User: What is the target, and where does this antibody Fv sit on it?

Target: MDARTIKLMDCVTGTSTNTEGLALSLVLLTELKDGNVVKLSLDGCTPMSSSFLNSSFGEVVEEVGMDVIKNQLRLVDYKPSEAKQIKDYLALVSSLVK

Starting design: VH: QVQLVQSGAEVKKPGSSVKVSCKASGGIFKVFPISWVRQAPGQGLEWMGGILALLDKTNYAQKFQGRVTITADESTSTAYMELSSLRSEDTAVYYCARLTPRRRSLVMDVWGKGTTVTVSS VL: QSVLTQPPSVSAAPGQKVTISCSGSSSNIGSAYISWYQQLPGTAPKLLIYDNNKRSSGIPDRFSGSKSGTSATLGITGLQTGDEADYYCGTGGWYLWDPAVFGGGTKLTVL

The two are predicted to dock like this:
């Protein structure tokens, strides 16, 4: 399995809209469904709205499930607040999905 | 507003190659796949393949595997489709289209105007 | 490979309703979201319907889509002469790891 570093801000024009989040979800799902490990760099990441989280990480977890995310998606170059936001989001969505 | 501008019409001999360009304006080029779809005279739409430039990943229709090469140049926001070993049956209009993610699908919501390629002796 | 079957032609008078079918299998239509494209004479295709029943921006509500089982349907009400075109159903693409697949197309004639 190859690990690839992908900079979040290279995938999107911003982090505030559903359309922007869907662009990130396309990139992540392309790699994750190929069985690859993704190092997602949050270097330079702007504040993430709930719309962005829903259309990015929300779509990813809905499609591949938390087991794939836990095994294949790794956050790097993040501020602690960004990691907490994403982890809290994923914990919430996974508790609602069962 | 995203637009896709394609190169002009081409007339080619059998056995040669053609390279069609598709320049994107507006929006982020490298994060949306560019697909190539052709249409022979009086015929339907036929998907040839596509590229996601950010990941340098291509996918080709089995029919064209080995004859088609799809590339992208991020610096010019341009995708290219090259079809080799041309035959008369390759006479068609060649479209590029951008795939845009929707909630549960990818859709070709932006199309180029097409490039007519005529293969004749 | 996956085949999407459309009638080769349909016709109806101005003001009437027409439906265009798209038939496939459980492995293509049954598990995928369907798009519909309009191709006016001499032009590139244009997206009408995505995700089975969602209209693309600027598409009037007299265009509708539905999917049931292995069949999808494009409905057009209040037919106008400007609706005379070829119509394609489609599914697949890069994201879903399926090649994009189009139906054979349906020529709509407004008489």
């Amino acid at each position: 399995m190859d690990a690839r570093t992908i900079k979040l801000m290279d995938c999107v024009t911003g982090t505030s809209t559903n359309t922007e989040g869907l662009a990130l979800s396309l990139v992540l799902l392309t790699e994750l469904k190929d069985g690859n490990v993704v190092k997602l760099s949050l270097d330079g990441c702007t504040p993430m709205s709930s719309s962005f989280l829903n259309s990015s990480f929300g779509e990813v977890v809905e499609e591949v499930g938390m087991d794939v995310i836990k095994n294949q998606l790794r956050l790097v170059d993040y501020k602690p607040s960004e990691a907490k936001q994403i982890k809290d989001y994923l914990a919430l969505v996974s508790s609602l999905v069962k | 507003q995203v637009q896709l501008v394609q190169s002009g019409a081409e007339v080619k001999k059998p056995g040669s190659s053609v390279k069609v360009s598709c320049k994107a304006s507006g929006g982020i080029f490298k994060v949306f796949p560019i697909s190539w779809v052709r249409q022979a005279p009086g015929q339907g739409l036929e998907w040839m393949g596509g590229i996601l430039a950010l990941l340098d990943k291509t996918n080709y229709a089995q029919k064209f595997q080995g004859r088609v090469t799809i590339t992208a140049d991020e610096s010019t926001s341009t995708a290219y489709m090259e079809l080799s070993s041309l035959r008369s049956e390759d006479t068609a209009v060649y479209y590029c289209a951008r795939l845009t993610p929707r909630r549960r699908s990818l859709v070709m919501d932006v199309w180029g105007k097409g490039t007519t390629v005529t293969v004749s002796s | 490979q996956s085949v999407l079957t459309q009638p080769p032609s349909v016709s109806a008078a101005p003001g009437q309703k027409v439906t265009i079918s798209c038939s496939g299998s459980s492995s293509n239509i049954g598990s995928a979201y369907i798009s519909w494209y309009q191709q006016l004479p001499g032009t590139a295709p244009k997206l009408l319907i995505y995700d089975n029943n969602k209209r693309s921006s600027g598409i009037p509500d007299r265009f509708s889509g539905s999917k049931s089982g292995t069949s999808a349907t494009l409905g057009i009400t209040g037919l106008q002469t400007g609706d005379e075109a070829d119509y394609y159903c489609g599914t697949g693409g890069w994201y879903l790891w399926d090649p994009a697949v189009f139906g054979g197309g349906t020529k709509l004639t407004v008489l």

Reply: It is a DUF4325 domain-containing protein from Hymenobacteraceae. The site is mostly helical, with hydrophobic Leu22, Leu26 and Val27 near Thr30 and the acidic Glu31, Asp34 and Glu59. All structures and binding changes here are computed from modelled interfaces, not measured. Numbering is sequential along each chain; binder residues are marked VH or VL, and unmarked ones are the target's.

User: What happens with VH Leu52 to Asn and VH Lys57 to His?

Reply: In CDR-H2, VH Leu52 rests on Thr30, and VH Lys57 forms salt bridges with Glu31 and Asp34. Predicted binding is greatly reduced, so the start remains the running best. No reliable pose emerges. Losing hydrophobic packing, charge pairing or both may be responsible.

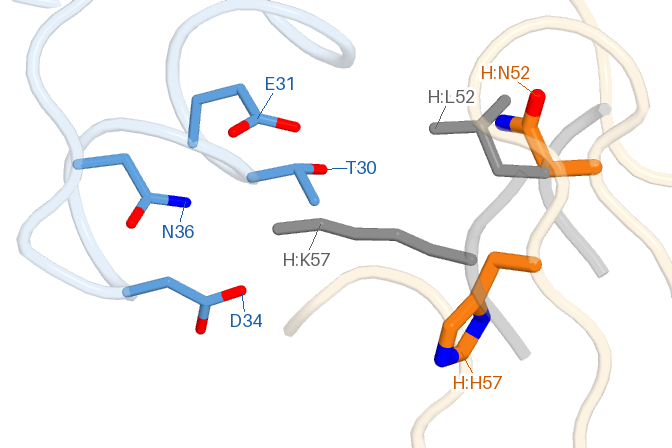
VH Leu52 to Asn and VH Lys57 to His, old side chains gray and new orange, with target Thr30, Glu31 and Asp34 in blue. Each close-up shows one of several predicted models, with close polar atoms joined by dashes; some don't hold up in repeat predictions, and the text doesn't count them.

User: And VH Leu55 to Val, VH Lys57 to Ser and VH Pro101 to Glu?

Reply: VH Leu55 contacts Arg4, Val27, Thr30 and Glu31, with a backbone hydrogen bond to Arg4. VH Lys57 pairs with Glu31 and Asp34, and VH Pro101, in CDR-H3, lies against Leu22 and Leu26. This step sharply reduces predicted binding. The pose is uncertain; a charge beside the target's leucines is one possible cost.

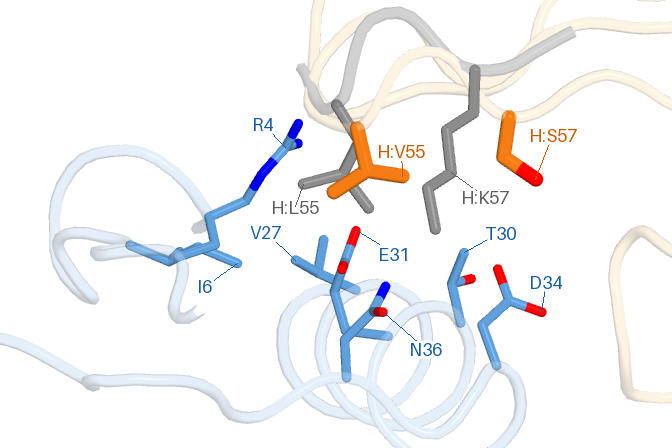
VH Leu55 to Val and VH Lys57 to Ser, near target Arg4, Val27, Glu31 and Asp34.

User: What about VH Lys57 to Tyr alone?

Reply: The lysine bridges to Glu31 and Asp34. With tyrosine, predicted binding is reduced. The ring lies on Thr30 and CDR-L3 gains contacts with Leu29 and Glu63, while VH Lys30 leaves Asp10. The new packing probably does not repay the lost salt bridges in this setting.

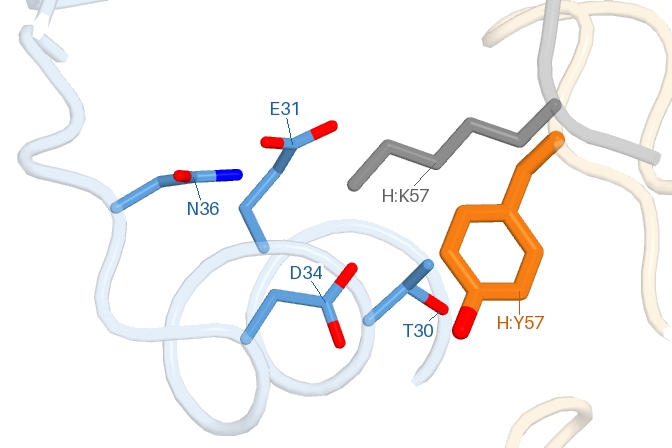
VH Lys57 to Tyr, beside target Thr30, Glu31 and Asp34.

User: How do VH Phe32 to Arg, VH Leu52 to Ser and VH Pro101 to Val fare?

Reply: VH Phe32, in CDR-H1, grazes Ala23, VH Leu52 meets Thr30, and VH Pro101 covers Leu22 and Leu26. Predicted binding is heavily reduced, with no dependable placement. Polar replacements or altered loop shape could be the cause, but the mutations cannot be separated.

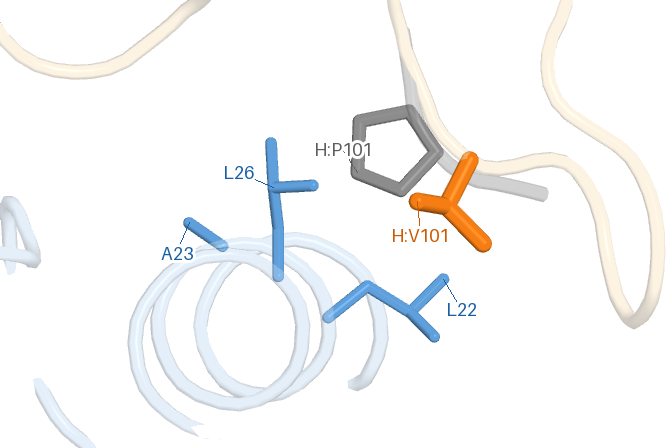
VH Pro101 to Val, laid onto the earlier pose, with target Leu22, Ala23 and Leu26.

User: What of VH Leu52 to Phe with VH Leu55 to Thr?

Reply: Both leucines touch Thr30, and VH Leu55 also reaches Arg4, Val27 and Glu31. The pair reduces predicted binding. VH Phe52 spreads over Leu26, Val27 and Thr30, but VH Thr55 keeps only Thr30 and Glu31, and VH Lys57 loses its bridge to Glu31. Those losses may outweigh the ring's broader contact.

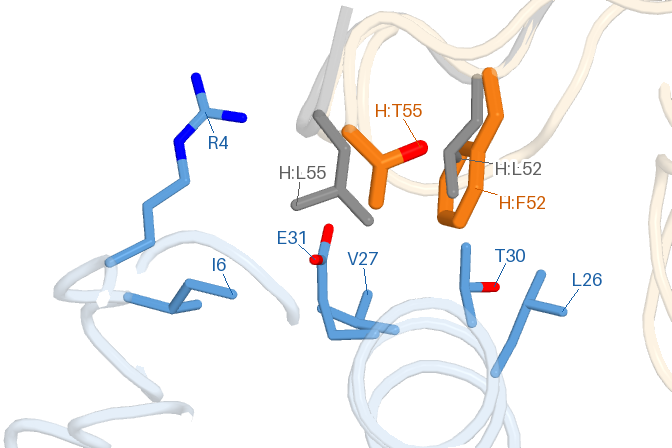
VH Leu52 to Phe and VH Leu55 to Thr, with target Arg4, Leu26, Val27 and Thr30.

User: And VH Leu55 to Asp with VH Arg103 to Ser?

Reply: VH Leu55 sits among Arg4, Val27, Thr30 and Glu31, while VH Arg103 forms a salt bridge with Glu59. Predicted binding is strongly reduced, and the pose is unresolved. Aspartate plausibly suits neither hydrophobic Val27 nor acidic Glu31, though removing the arginine could also matter.

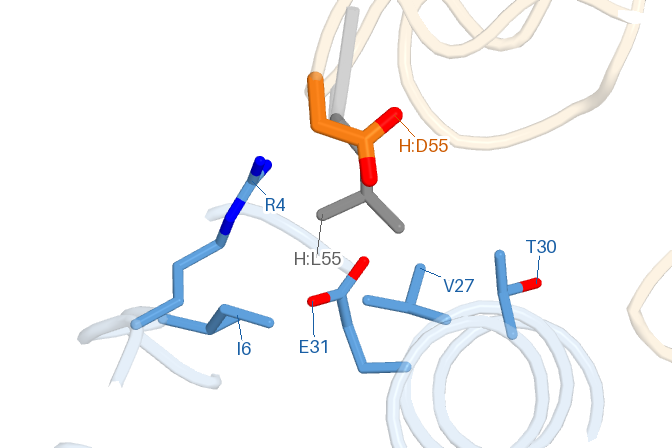
VH Leu55 to Asp, laid onto the earlier pose, near target Arg4, Val27 and Glu31.

User: What comes of VH Arg104 to Gly and VL Leu96 to Pro?

Reply: VH Arg104 forms a salt bridge with Glu62; VL Leu96, in CDR-L3, has no consistent target contact. Predicted binding is improved, and both mutations enter the running best. VH Gly104 only brushes Glu59, and VL Pro96 has no steady partner. VL Trp94 gains Glu59 and Glu63, while VH Arg103 loses its bridge and VL Trp97 loosens from Thr30. Glycine and proline may reshape the loops favorably, but neither is isolated.

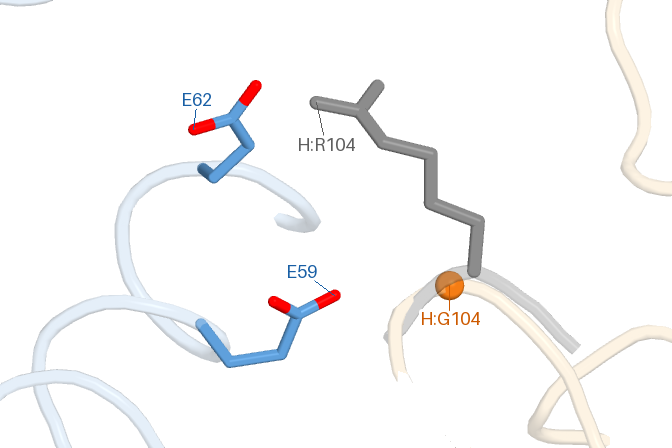
VH Arg104 to Gly, with target Glu59 and Glu62.

User: How about VH Pro101 to Val and VL Tyr95 to Gln?

Reply: VH Pro101 contacts Leu22 and Leu26, and VL Tyr95 now lies on Thr30 and Asp34. Against the new running best, predicted binding is greatly reduced. No trustworthy pose results; the proline's rigidity or the tyrosine's broad face may be missed.

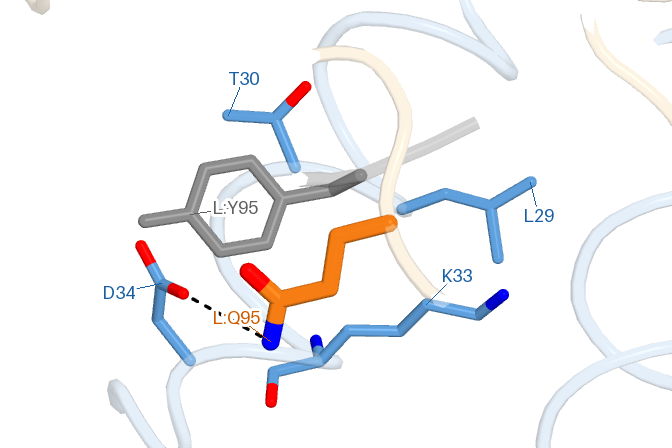
VL Tyr95 to Gln, near target Leu29, Thr30, Lys33 and Asp34.

User: And VH Leu55 to Asp with VH Arg102 to Ile?

Reply: VH Leu55 now touches Ile6 as well as its earlier partners, whereas VH Arg102 just grazes Leu22. Predicted binding is sharply reduced, without a settled pose. Both steps containing this aspartate fare alike, suggesting that charge fits poorly there.

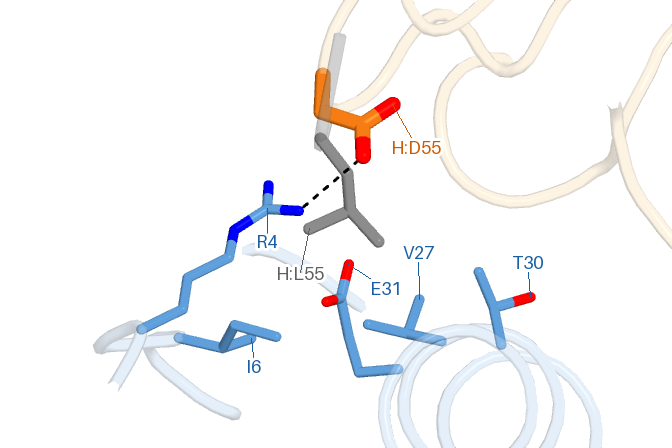
VH Leu55 to Asp, among target Arg4, Ile6, Val27 and Glu31.

User: What about VH Phe32 to Leu, VH Arg102 to Phe and VH Arg103 to Gly?

Reply: VH Phe32 skims Leu26, and both arginines skim Leu22. Together the mutations greatly reduce predicted binding and leave the placement uncertain. Such faint contacts do not explain the result.

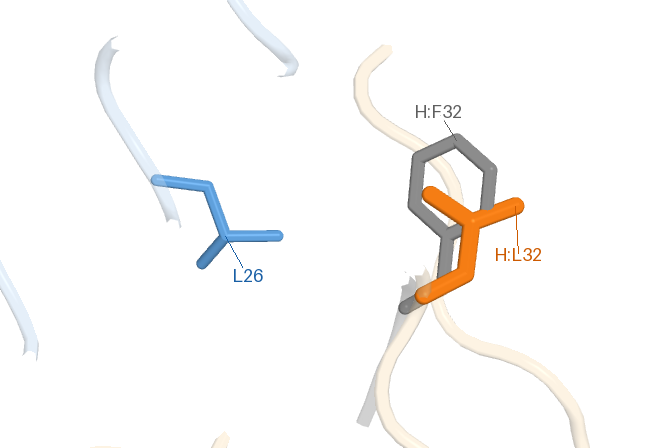
VH Phe32 to Leu, beside target Leu26.

User: What do VH Leu55 to Phe and VH Leu99 to Ile do?

Reply: VH Leu55 fits among Arg4, Ile6, Val27, Thr30 and Glu31; VH Leu99 hardly reaches Leu26. Predicted binding is strongly reduced. There is no reliable structure to inspect, but phenylalanine may be too bulky, or isoleucine's branching may disturb CDR-H3.

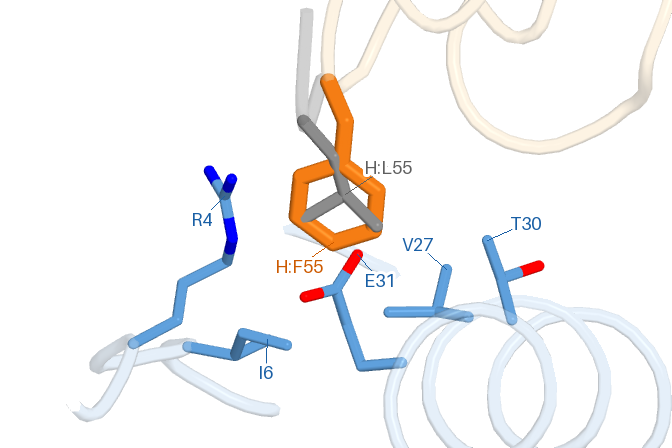
VH Leu55 to Phe, with target Arg4, Ile6, Val27 and Thr30.

User: And VL Trp97 to His?

Reply: At this stage the tryptophan only brushes Thr30. Predicted binding is greatly improved, and the mutation joins the running best. The histidine makes no lasting contact itself. However, VL Trp94 leaves Ser25, Leu26 and Leu29 to rest on and hydrogen-bond with Thr30, and VL Tyr95 gains Leu29. A smaller side chain probably lets its aromatic neighbors settle better.

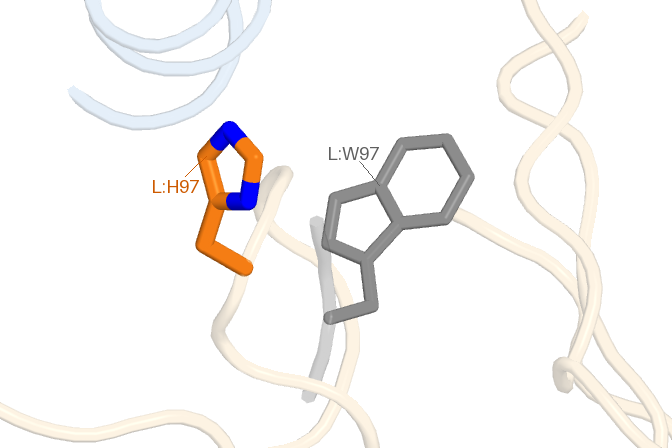
VL Trp97 to His, with the old binder laid onto the new pose and no target residue close enough to draw.

User: How do VH Leu52 to Ile and VL Tyr95 to Thr fare?

Reply: VH Leu52 contacts Leu26 and Thr30, and VL Tyr95 spans Leu29, Thr30 and Lys33. This step heavily reduces predicted binding. VH Ile52 scarcely reaches Thr30, VL Thr95 has no stable contact, VL Trp94 loses Thr30, and VH Leu55 loses Ile6. The beta-branched replacements seem to lack the reach this helix needs.

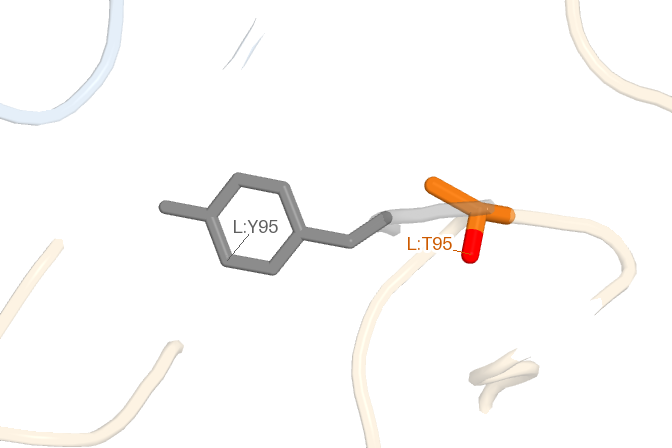
VL Tyr95 to Thr, with the old binder laid onto the new pose and no target residue within drawing range.

User: What about VH Lys57 to His with VH Pro101 to Val?

Reply: The lysine pairs with Glu31 and Asp34, and the proline rests on Leu22 and Leu26. Predicted binding is greatly reduced, with no clear pose. A mostly neutral histidine would weaken charge pairing, and valine may change the loop's shape.

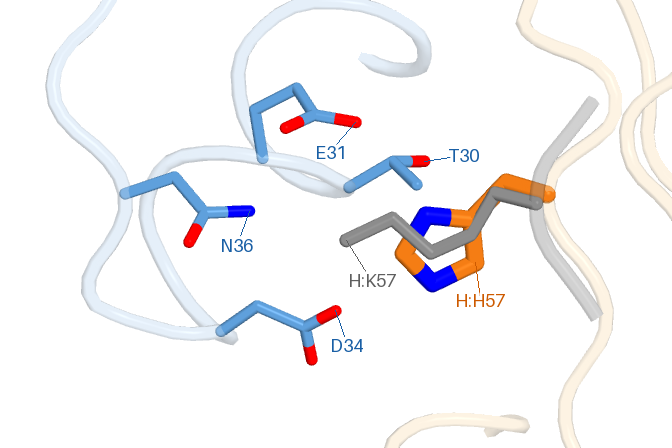
VH Lys57 to His, near target Thr30, Glu31 and Asp34.

User: And VH Pro33 to Ala with VL Tyr95 to Leu?

Reply: VH Pro33, in CDR-H1, sits on Leu26, while VL Tyr95 covers Leu29, Thr30 and Lys33. The result is sharply reduced predicted binding. VH Ala33 merely grazes Leu26, and VL Leu95 grazes Thr30. New CDR-H1 contacts with Met9, Val12 and Val27 apparently cannot make up for the thinner packing.

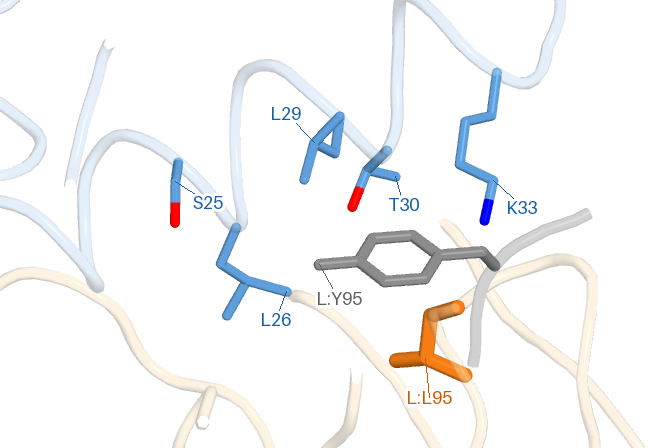
VL Tyr95 to Leu, with target Leu26, Leu29, Thr30 and Lys33.

User: What follows from VH Pro33 to Gly and VH Arg102 to Glu?

Reply: VH Pro33 contacts Leu26, and VH Arg102 lightly touches Leu22 and Glu59. Predicted binding is strongly reduced, and the complex has no dependable arrangement. Glycine removes packing surface, and glutamate may be repelled by Glu59.

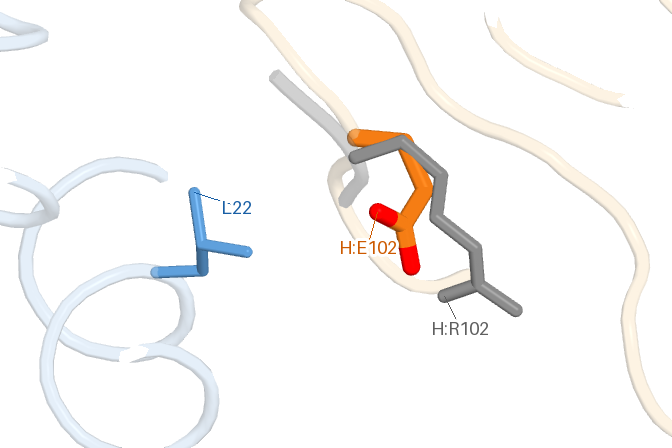
VH Arg102 to Glu, beside target Leu22.

User: How about VH Leu54 to Ile, VH Lys57 to Tyr and VL Pro96 to Arg?

Reply: VH Leu54 touches Val27, VH Lys57 bridges to Glu31 and Asp34, and VL Pro96 now lies against Lys33 and Asp34. This step improves predicted binding, and all three mutations are carried forward. VH Ile54 reaches Asp10, Cys11 and Val27. VH Tyr57 rests on Thr30 and Asp34, hydrogen-bonding to the latter, and VL Arg96 forms a salt bridge with Asp34. Since the tyrosine alone reduces predicted binding in the starting design, the arginine may be taking over the lysine's charge role, though no mutation can be credited separately.

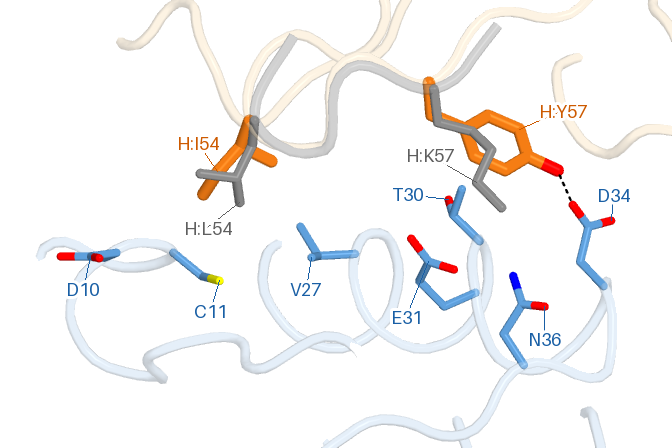
VH Leu54 to Ile and VH Lys57 to Tyr, with target Asp10, Cys11, Val27, Thr30 and Asp34.

User: And VH Val31 to Asn, VH Pro101 to Trp and VL Tyr95 to Asp?

Reply: VH Val31 contacts Cys11 and Val27, VH Pro101 meets Leu22 and Leu26, and VL Tyr95 spans Leu26, Leu29, Thr30 and Lys33. Predicted binding is greatly reduced. No convincing pose appears; polar groups on hydrophobic surface or crowding by tryptophan could be responsible.

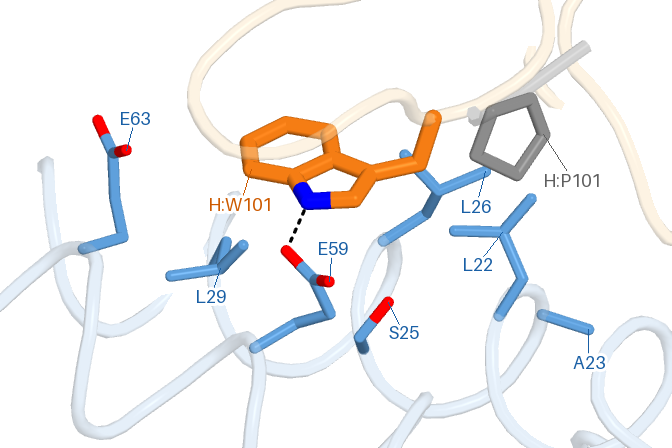
VH Pro101 to Trp, near target Leu22, Leu26, Leu29 and Glu59.

User: Which design is best overall, and what does this target want?

Reply: The best carries VH Leu54 to Ile, VH Lys57 to Tyr, VH Arg104 to Gly, VL Leu96 to Arg (by way of proline) and VL Trp97 to His. Its predicted binding is greatly improved over the start, and its interface is modelled with confidence.

Final design: VH: QVQLVQSGAEVKKPGSSVKVSCKASGGIFKVFPISWVRQAPGQGLEWMGGILAILDYTNYAQKFQGRVTITADESTSTAYMELSSLRSEDTAVYYCARLTPRRGSLVMDVWGKGTTVTVSS VL: QSVLTQPPSVSAAPGQKVTISCSGSSSNIGSAYISWYQQLPGTAPKLLIYDNNKRSSGIPDRFSGSKSGTSATLGITGLQTGDEADYYCGTGGWYRHDPAVFGGGTKLTVL

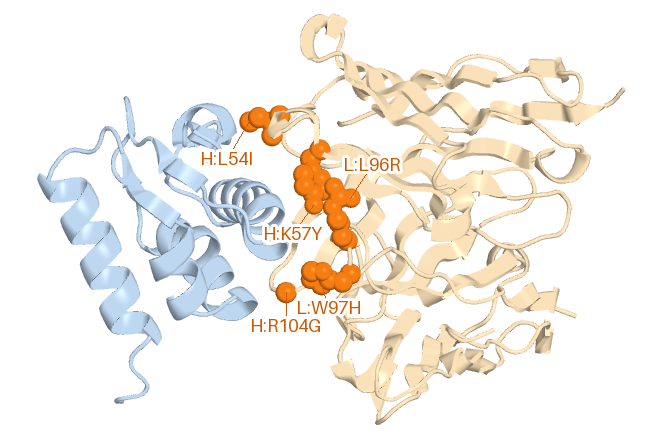
The final complex, target pale blue and binder pale orange, with side chains that differ from the start as orange spheres.

User: What should a designer take from this?

Reply: The predictions favor closely fitted hydrophobic side chains along the target helix: VH Pro33, VH Pro101 and VH Leu106 on Leu26, and VH Val31, VH Leu52, VH Ile54 and VH Leu55 around Val27, with VH Leu55 also bonding to Arg4 through its backbone. They favor aromatic VL Trp94 and VL Tyr95 around Thr30, with the smaller histidine rather than tryptophan at VL position 97. Asp34 appears to want a positive partner, here VL Arg96, alongside a hydrogen bond from VH Tyr57. Not every acid needs a salt bridge, as VH Gly104 meets Glu59 through a backbone hydrogen bond.

The predictions disfavor acidic residues against the hydrophobic patch and removing the positive charge near Asp34 without replacing it. Every variant replacing VH Pro33, VH Leu52, VH Leu55, VH Pro101 or VL Tyr95 has reduced predicted binding, even with similar side chains. Those mutations always come with others, so individual blame is uncertain, but the predictions favor keeping these residues.